The target is a response regulator from Pelagibacterium.

Target sequence: MPRQYEDPTRECILVAEDEYLIALGLRQAVLDHGARPIGPFAQVDEALAVLDGRQRVDGAILDINIAGRPVFPVARRLEELGVTFVFATGYDHWTIPRGHAGVERFEKPIDPHAVVSGLLAQLRACAPRGAERERPA

Starting nanobody, numbered sequentially along the chain: QVQLVESGGGLVQAGGSLRLSCAASGIIFRNYFMGWYRQAPGKERELVAGIYVLDGSTYYADSVKGRFTISRDNAKNTVYLQMNSLKPEDTAVYYCAAQYNRYSRRKYWGQGTQVTVSS

All structures here are predictions, and the binding outcomes are computed from them rather than measured.

Step 1 is Y59H/S104Q, in the binder's CDR2 and CDR3. The starting design has no reliable placement on the target, so neither Tyr59 nor Ser104 has known partners. In our computational screen, the pair is predicted to weaken binding. The variant is also unplaced, and the two effects cannot be separated. The starting sequence remains the working design.

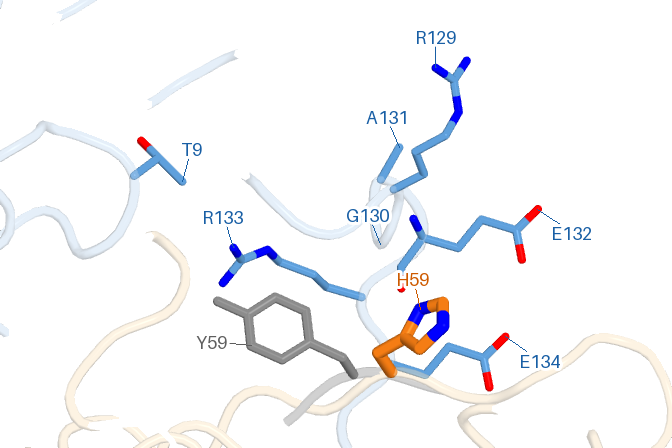
Y59H with target Thr9 and Arg129 through Glu134, showing the old side chain in gray, the new one in orange and the target's residues in blue. Only one of the repeated predictions is pictured each time, with dashes for its possible hydrogen bonds; the text counts only contacts that most of the models share.

Step 2 is Y103G, which removes a CDR3 side chain whose contacts are undefined. Our calculations indicate that it disfavors complex formation, and it is dropped. No dependable pose emerges, but losing the aromatic ring or making the loop more flexible could be responsible.

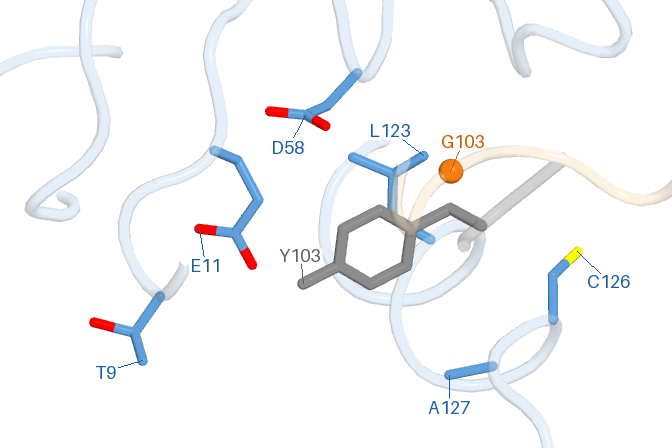
Y103G with target Thr9, Glu11, Asp58, Leu123 and Ala127.

Step 3, S57R/Y103D, puts a positive charge in CDR2 and a negative one in CDR3, again at positions without assigned partners. We'd expect binding to be weaker than the working design's, so neither is kept. The placement stays uncertain, and either mutation could carry the cost.

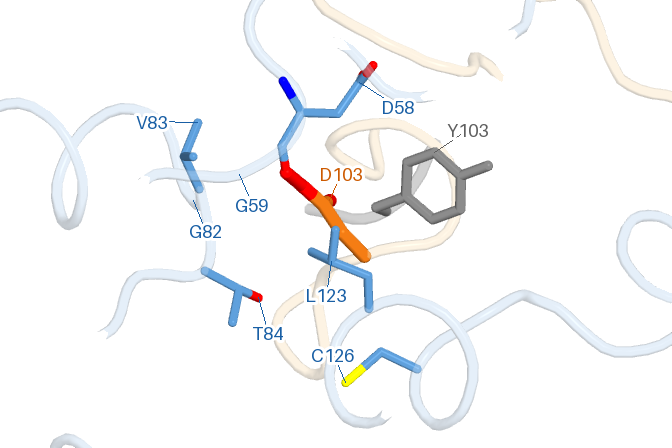
Y103D with target Asp58, Val83, Thr84, Leu123 and Cys126.

Step 4, S57R/Y103E, replaces the same unplaced residues, with a longer acid at 103. The screen predicts weaker binding, and the working design stands. There are no contacts to interpret, though every variant lacking Tyr103 has so far lost ground.

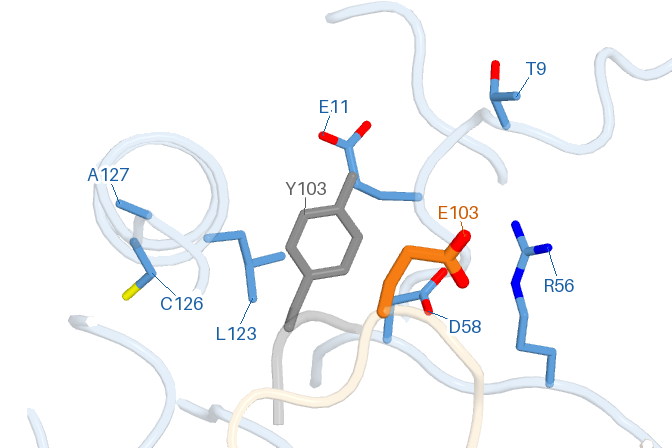
Y103E with target Glu11, Arg56, Asp58 and Leu123.

Step 5 is R105Q, which exchanges a CDR3 arginine of unknown contacts for a neutral polar residue. The calculations find it roughly neutral toward complex formation, and it is not adopted. With the binder still unplaced, this says little about what the position needs.

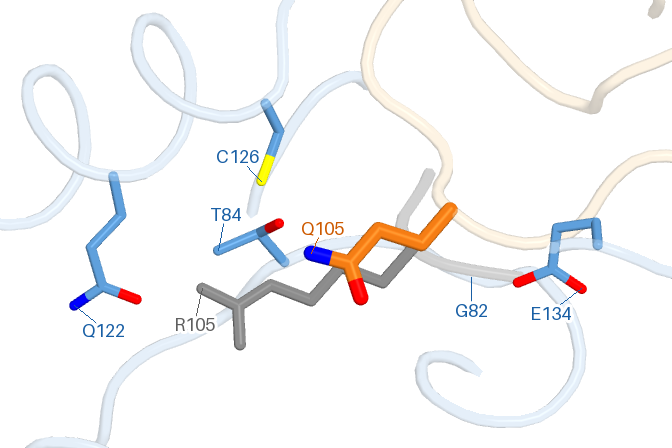
R105Q with target Gly82, Thr84, Gln122 and Cys126.

Step 6 is Y59L/R105H, and neither old residue has an established partner. We'd expect binding on par with the working design's, which stays as it is. The pose remains unresolved, so we cannot tell two harmless mutations from two that cancel.

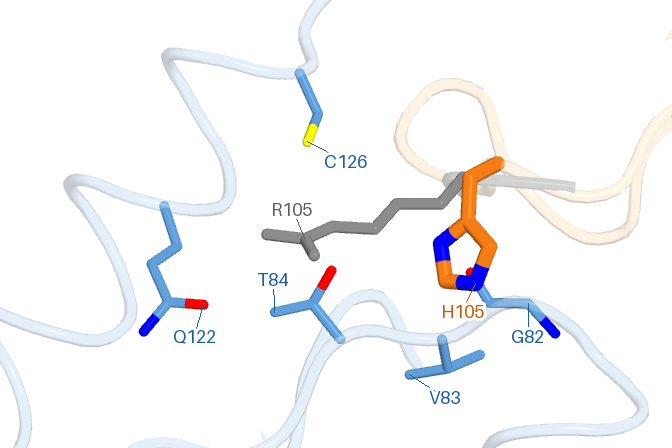
R105H with target Gly82, Val83, Thr84 and Cys126.

Step 7 is R102F, trading a charged CDR3 residue with no defined contacts for an aromatic one. The screen predicts much stronger binding, and this becomes the working design. The nanobody now takes a confident position, with Phe102 against target Ala127 and Pro128. A flat, nonpolar ring suits these side chains, and arginine may also have been unwelcome so near the target's arginine-rich tail.

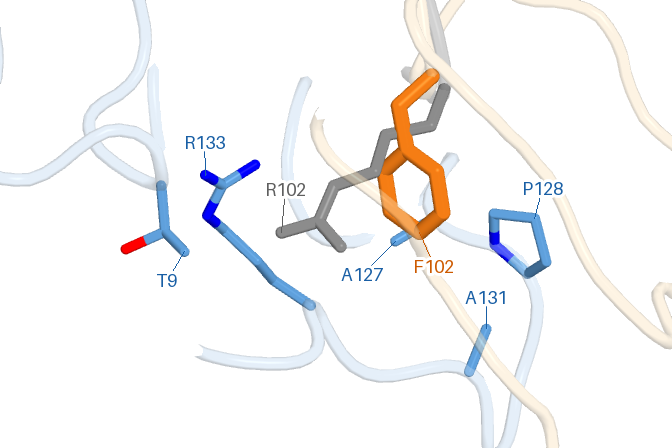
R102F with target Thr9, Ala127, Pro128, Ala131 and Arg133.

Step 8 is Y59E. In the new pose, binder Tyr59 rests against target Glu132 and Arg133. Our calculations indicate that the mutation strongly disfavors complex formation, and Tyr59 stays. The confident placement disappears. Glutamate might have paired with Arg133, but it gives up the ring's broad surface and brings a like charge toward Glu132, either of which could explain the loss.

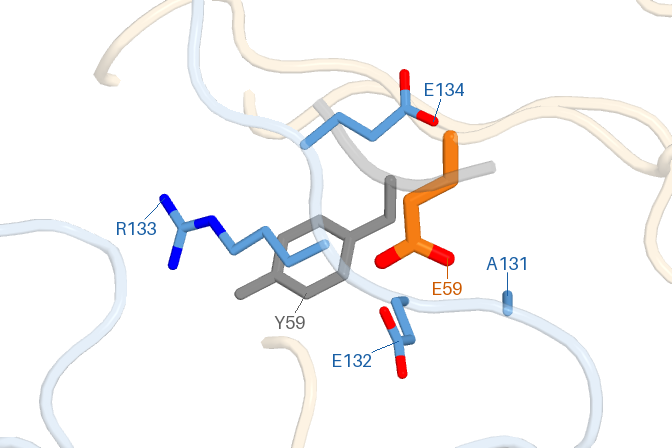
Y59E with target Ala131, Glu132, Arg133 and Glu134.

Step 9 is F29Y, adding a hydroxyl to a CDR1 residue that makes no consistent contact with the target. We'd expect binding to be stronger than the working design's, and the mutation is carried forward. Tyr29 only grazes target Arg54, but other contacts shift. Binder Arg30 gains a salt bridge to target Asp52 and exchanges an unfavorable closeness to Arg54 for one to Arg77, while binder Tyr52 loses its hydrogen bond to target Asp58. The benefit may come from this repositioning more than from the hydroxyl's own contacts.

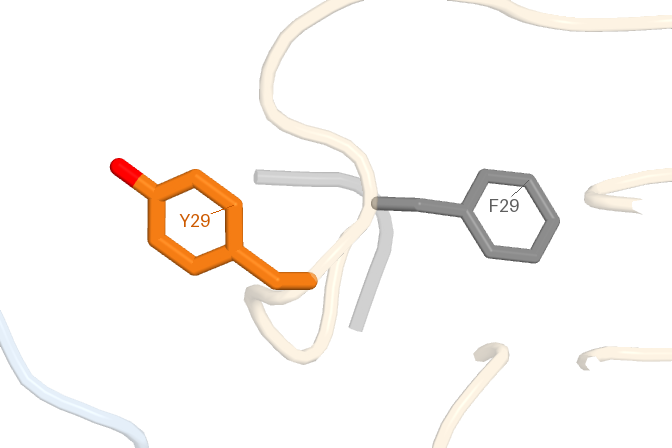
F29Y, with no target residue near enough to be drawn.

Step 10 is R106K in CDR3. Binder Arg106 lies against target Glu80 and hydrogen bonds to its backbone. The screen predicts essentially unchanged binding, so the working design keeps arginine. Lys106 contacts target Gly82 instead, without the hydrogen bond. That bond appears dispensable when another long side chain fills the position.

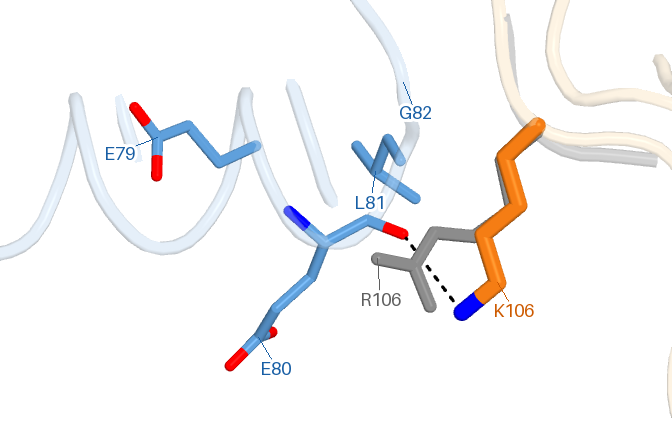
R106K with target Glu79, Glu80, Leu81 and Gly82.

Step 11 is Y103D on its own. Binder Tyr103 hydrogen bonds to target Glu11 and also touches Asp58, Leu123 and Ala127. The calculations indicate that the mutation heavily disfavors complex formation, and it is discarded. The variant has no reliable pose. Aspartate probably covers too little of Leu123 and Ala127, and its charge would face the acidic Glu11 and Asp58. Loss of the ring also fits the earlier glycine and glutamate variants.

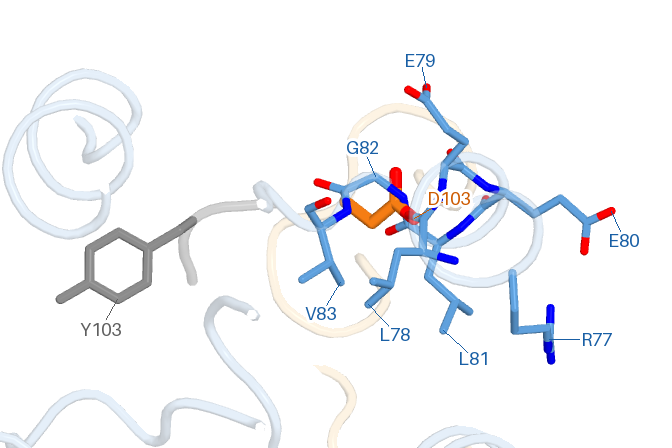
Y103D, overlaid on the earlier design's pose, with target Arg77 through Val83.

Step 12 is R30P/R106L. Binder Arg30 forms a salt bridge with target Asp52 but sits near the like-charged Arg77, and Arg106 still holds the backbone of target Glu80. We'd expect stronger binding than the working design's, and both mutations are carried forward. Pro30 settles against target Asp52 and Gly53, while Leu106 brushes Glu80, Leu81 and Gly82. Elsewhere, binder Tyr29 reaches target Leu81, Tyr59 meets Thr9, and Arg105 hydrogen bonds to Thr84. Relief of charge repulsion and a closer fit may outweigh the lost salt bridge, but neither mutation can be credited alone.

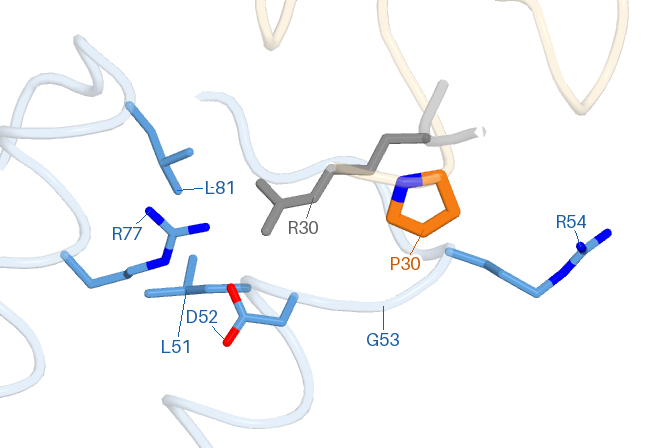
R30P with target Leu51, Asp52, Gly53, Arg54, Arg77 and Leu81.

Step 13 is N101I/Y103N, both in CDR3. Binder Asn101 hydrogen bonds to the backbone of target Val57 and lies against Asp58. Tyr103 now bonds to the backbone of target Thr9 and contacts Thr9, Glu11, Asp58, Leu123 and Ala127. The screen predicts far weaker binding, and the pair is dropped. The model can no longer place the binder with confidence. One mutation removes a polar amide and the other a large ring, so either could be the cause.

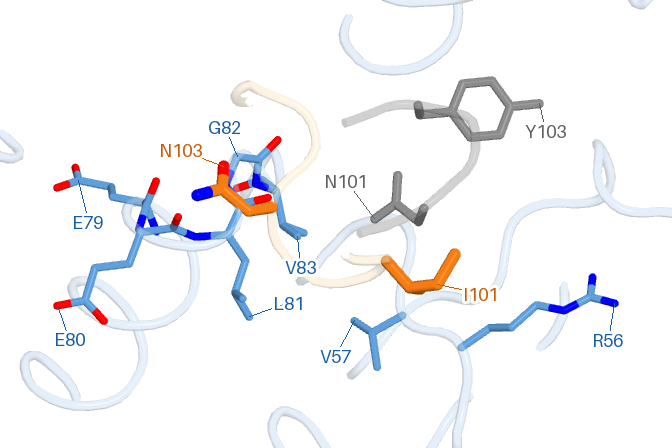
N101I/Y103N, overlaid on the earlier design's pose, with target Arg56, Val57 and Glu79 through Val83.

Step 14 is L106A, shortening a binder side chain that makes only light contact with target Glu80, Leu81 and Gly82. Our calculations indicate that it strongly disfavors complex formation, so Leu106 stays. Ala106 has no consistent partner. Binder Ser104 loses its hydrogen bond to the backbone of target Leu81, and Arg105 loses its bonds to Gly82 and Thr84, although Tyr103 regains one to Glu11. Since arginine, lysine and leucine are all accommodated at 106, a long side chain may help hold this stretch of CDR3 in place.

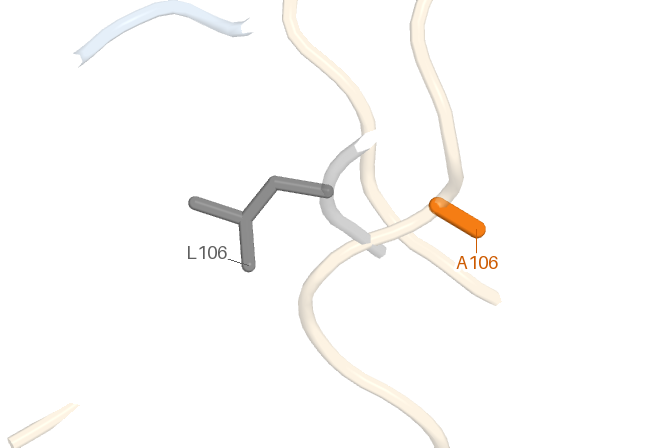
L106A, with the old binder overlaid on the new pose and no target residue close enough to draw.

Step 15 is Y100L in CDR3. Binder Tyr100 nestles against target Val57, Leu81 and Val83 and hydrogen bonds to the backbone of Leu51. We'd expect binding to be much weaker than the working design's, and tyrosine is retained. Leu100 touches only target Leu81. Binder Arg105 again loses its bonds to Gly82 and Thr84, while Tyr103 gains one to Glu11. Hydrophobicity alone seems insufficient, as leucine has neither the ring's reach nor its hydroxyl.

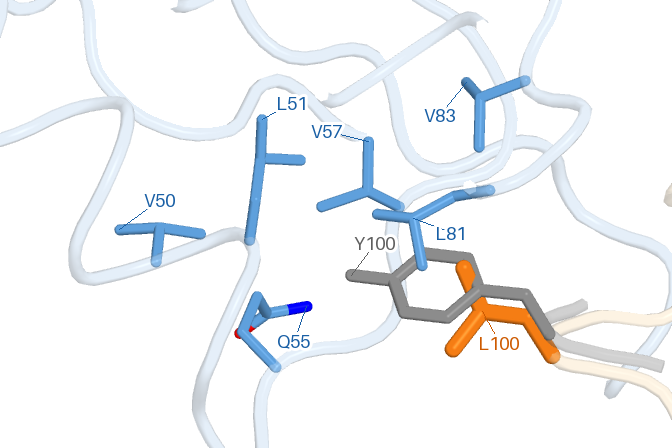
Y100L with target Val50, Leu51, Gln55, Val57, Leu81 and Val83.

Step 16 is N101I alone, replacing the binder residue that bonds to the backbone of target Val57 and touches Asp58. The screen predicts a large loss of binding, and the working design is unchanged. No dependable pose remains. Isoleucine's side chain cannot hydrogen bond, and its branched, nonpolar shape probably fits poorly beside Asp58. This mutation would suffice to explain step 13, leaving the effect of Y103N unknown.

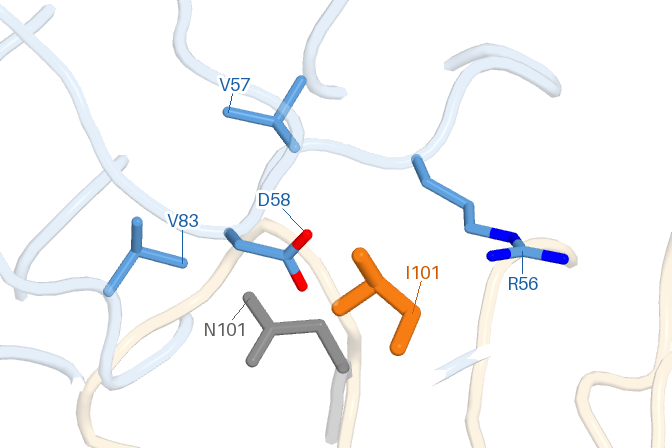
N101I, overlaid on the earlier design's pose, with target Arg56, Val57, Asp58 and Val83.

Step 17 is G56F in CDR2, where binder Gly56 just grazes target Tyr5. The calculations find it about neutral toward complex formation, and it is not adopted. Phe56 finds no lasting partner, although binder Asn31 picks up a contact with target Arg54. The position likely lies at the rim of the interface, where extra bulk adds little.

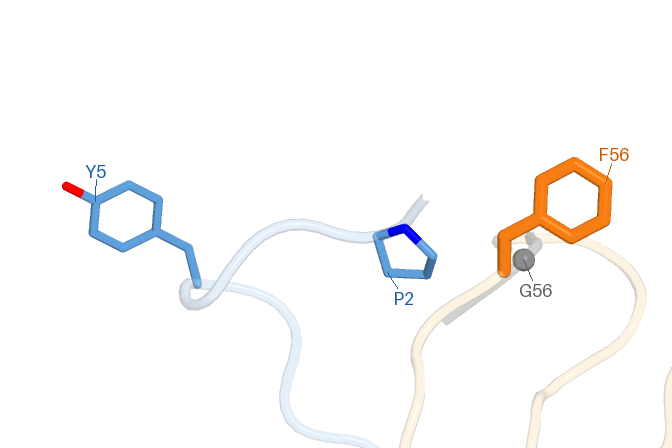
G56F with target Pro2 and Tyr5.

The best design overall is the one from step 12, carrying F29Y/R30P/R102F/R106L. It has a confidently modelled interface and is predicted to bind far better than the start.

Final sequence: QVQLVESGGGLVQAGGSLRLSCAASGIIYPNYFMGWYRQAPGKERELVAGIYVLDGSTYYADSVKGRFTISRDNAKNTVYLQMNSLKPEDTAVYYCAAQYNFYSRLKYWGQGTQVTVSS

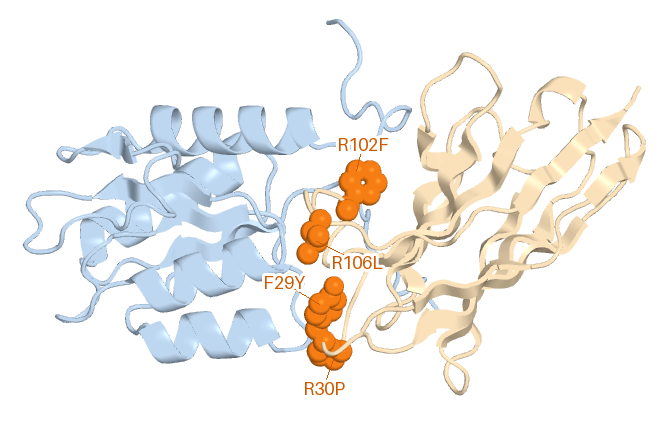
The whole final complex, with the target in pale blue, the binder in pale orange and the side chains that differ from the start as orange spheres.

Against this target, the predictions favor a binder anchored by CDR3, with three aromatic residues in distinct roles. Tyr100 covers the hydrophobic patch of target Val57, Leu81 and Val83 and bonds to the backbone of Leu51. Phe102, the mutation that first gives a confident pose, ends up against target Thr9, Pro128 and Ala131. Tyr103 spans the mixed surface of target Thr9, Glu11, Asp58, Leu123 and Ala127. Among these rings, binder position 101 appears to need a small polar side chain that can bond to the backbone of target Val57. Binder Ser104 and Arg105 fasten the loop to target Leu81, Gly82 and Thr84, apparently supported by a long side chain at 106 that need not be charged.

Around that core, the models favor Tyr29 by target Leu81, Pro30 by Asp52 and Gly53 (tested only together with Leu106), and Tyr59 by Thr9 and Ala131. Salt bridges from binder Asp55 to target Arg56 and from framework Glu44 to Arg129 also appear, as does contact of framework Tyr37 and Leu47 with target Pro128, but these positions are untested. The predictions argue against acids at binder positions 59 and 103, loss of the ring at 100 or 103, isoleucine at 101, arginine at 102 and alanine at 106, and they show no gain from added bulk at 56.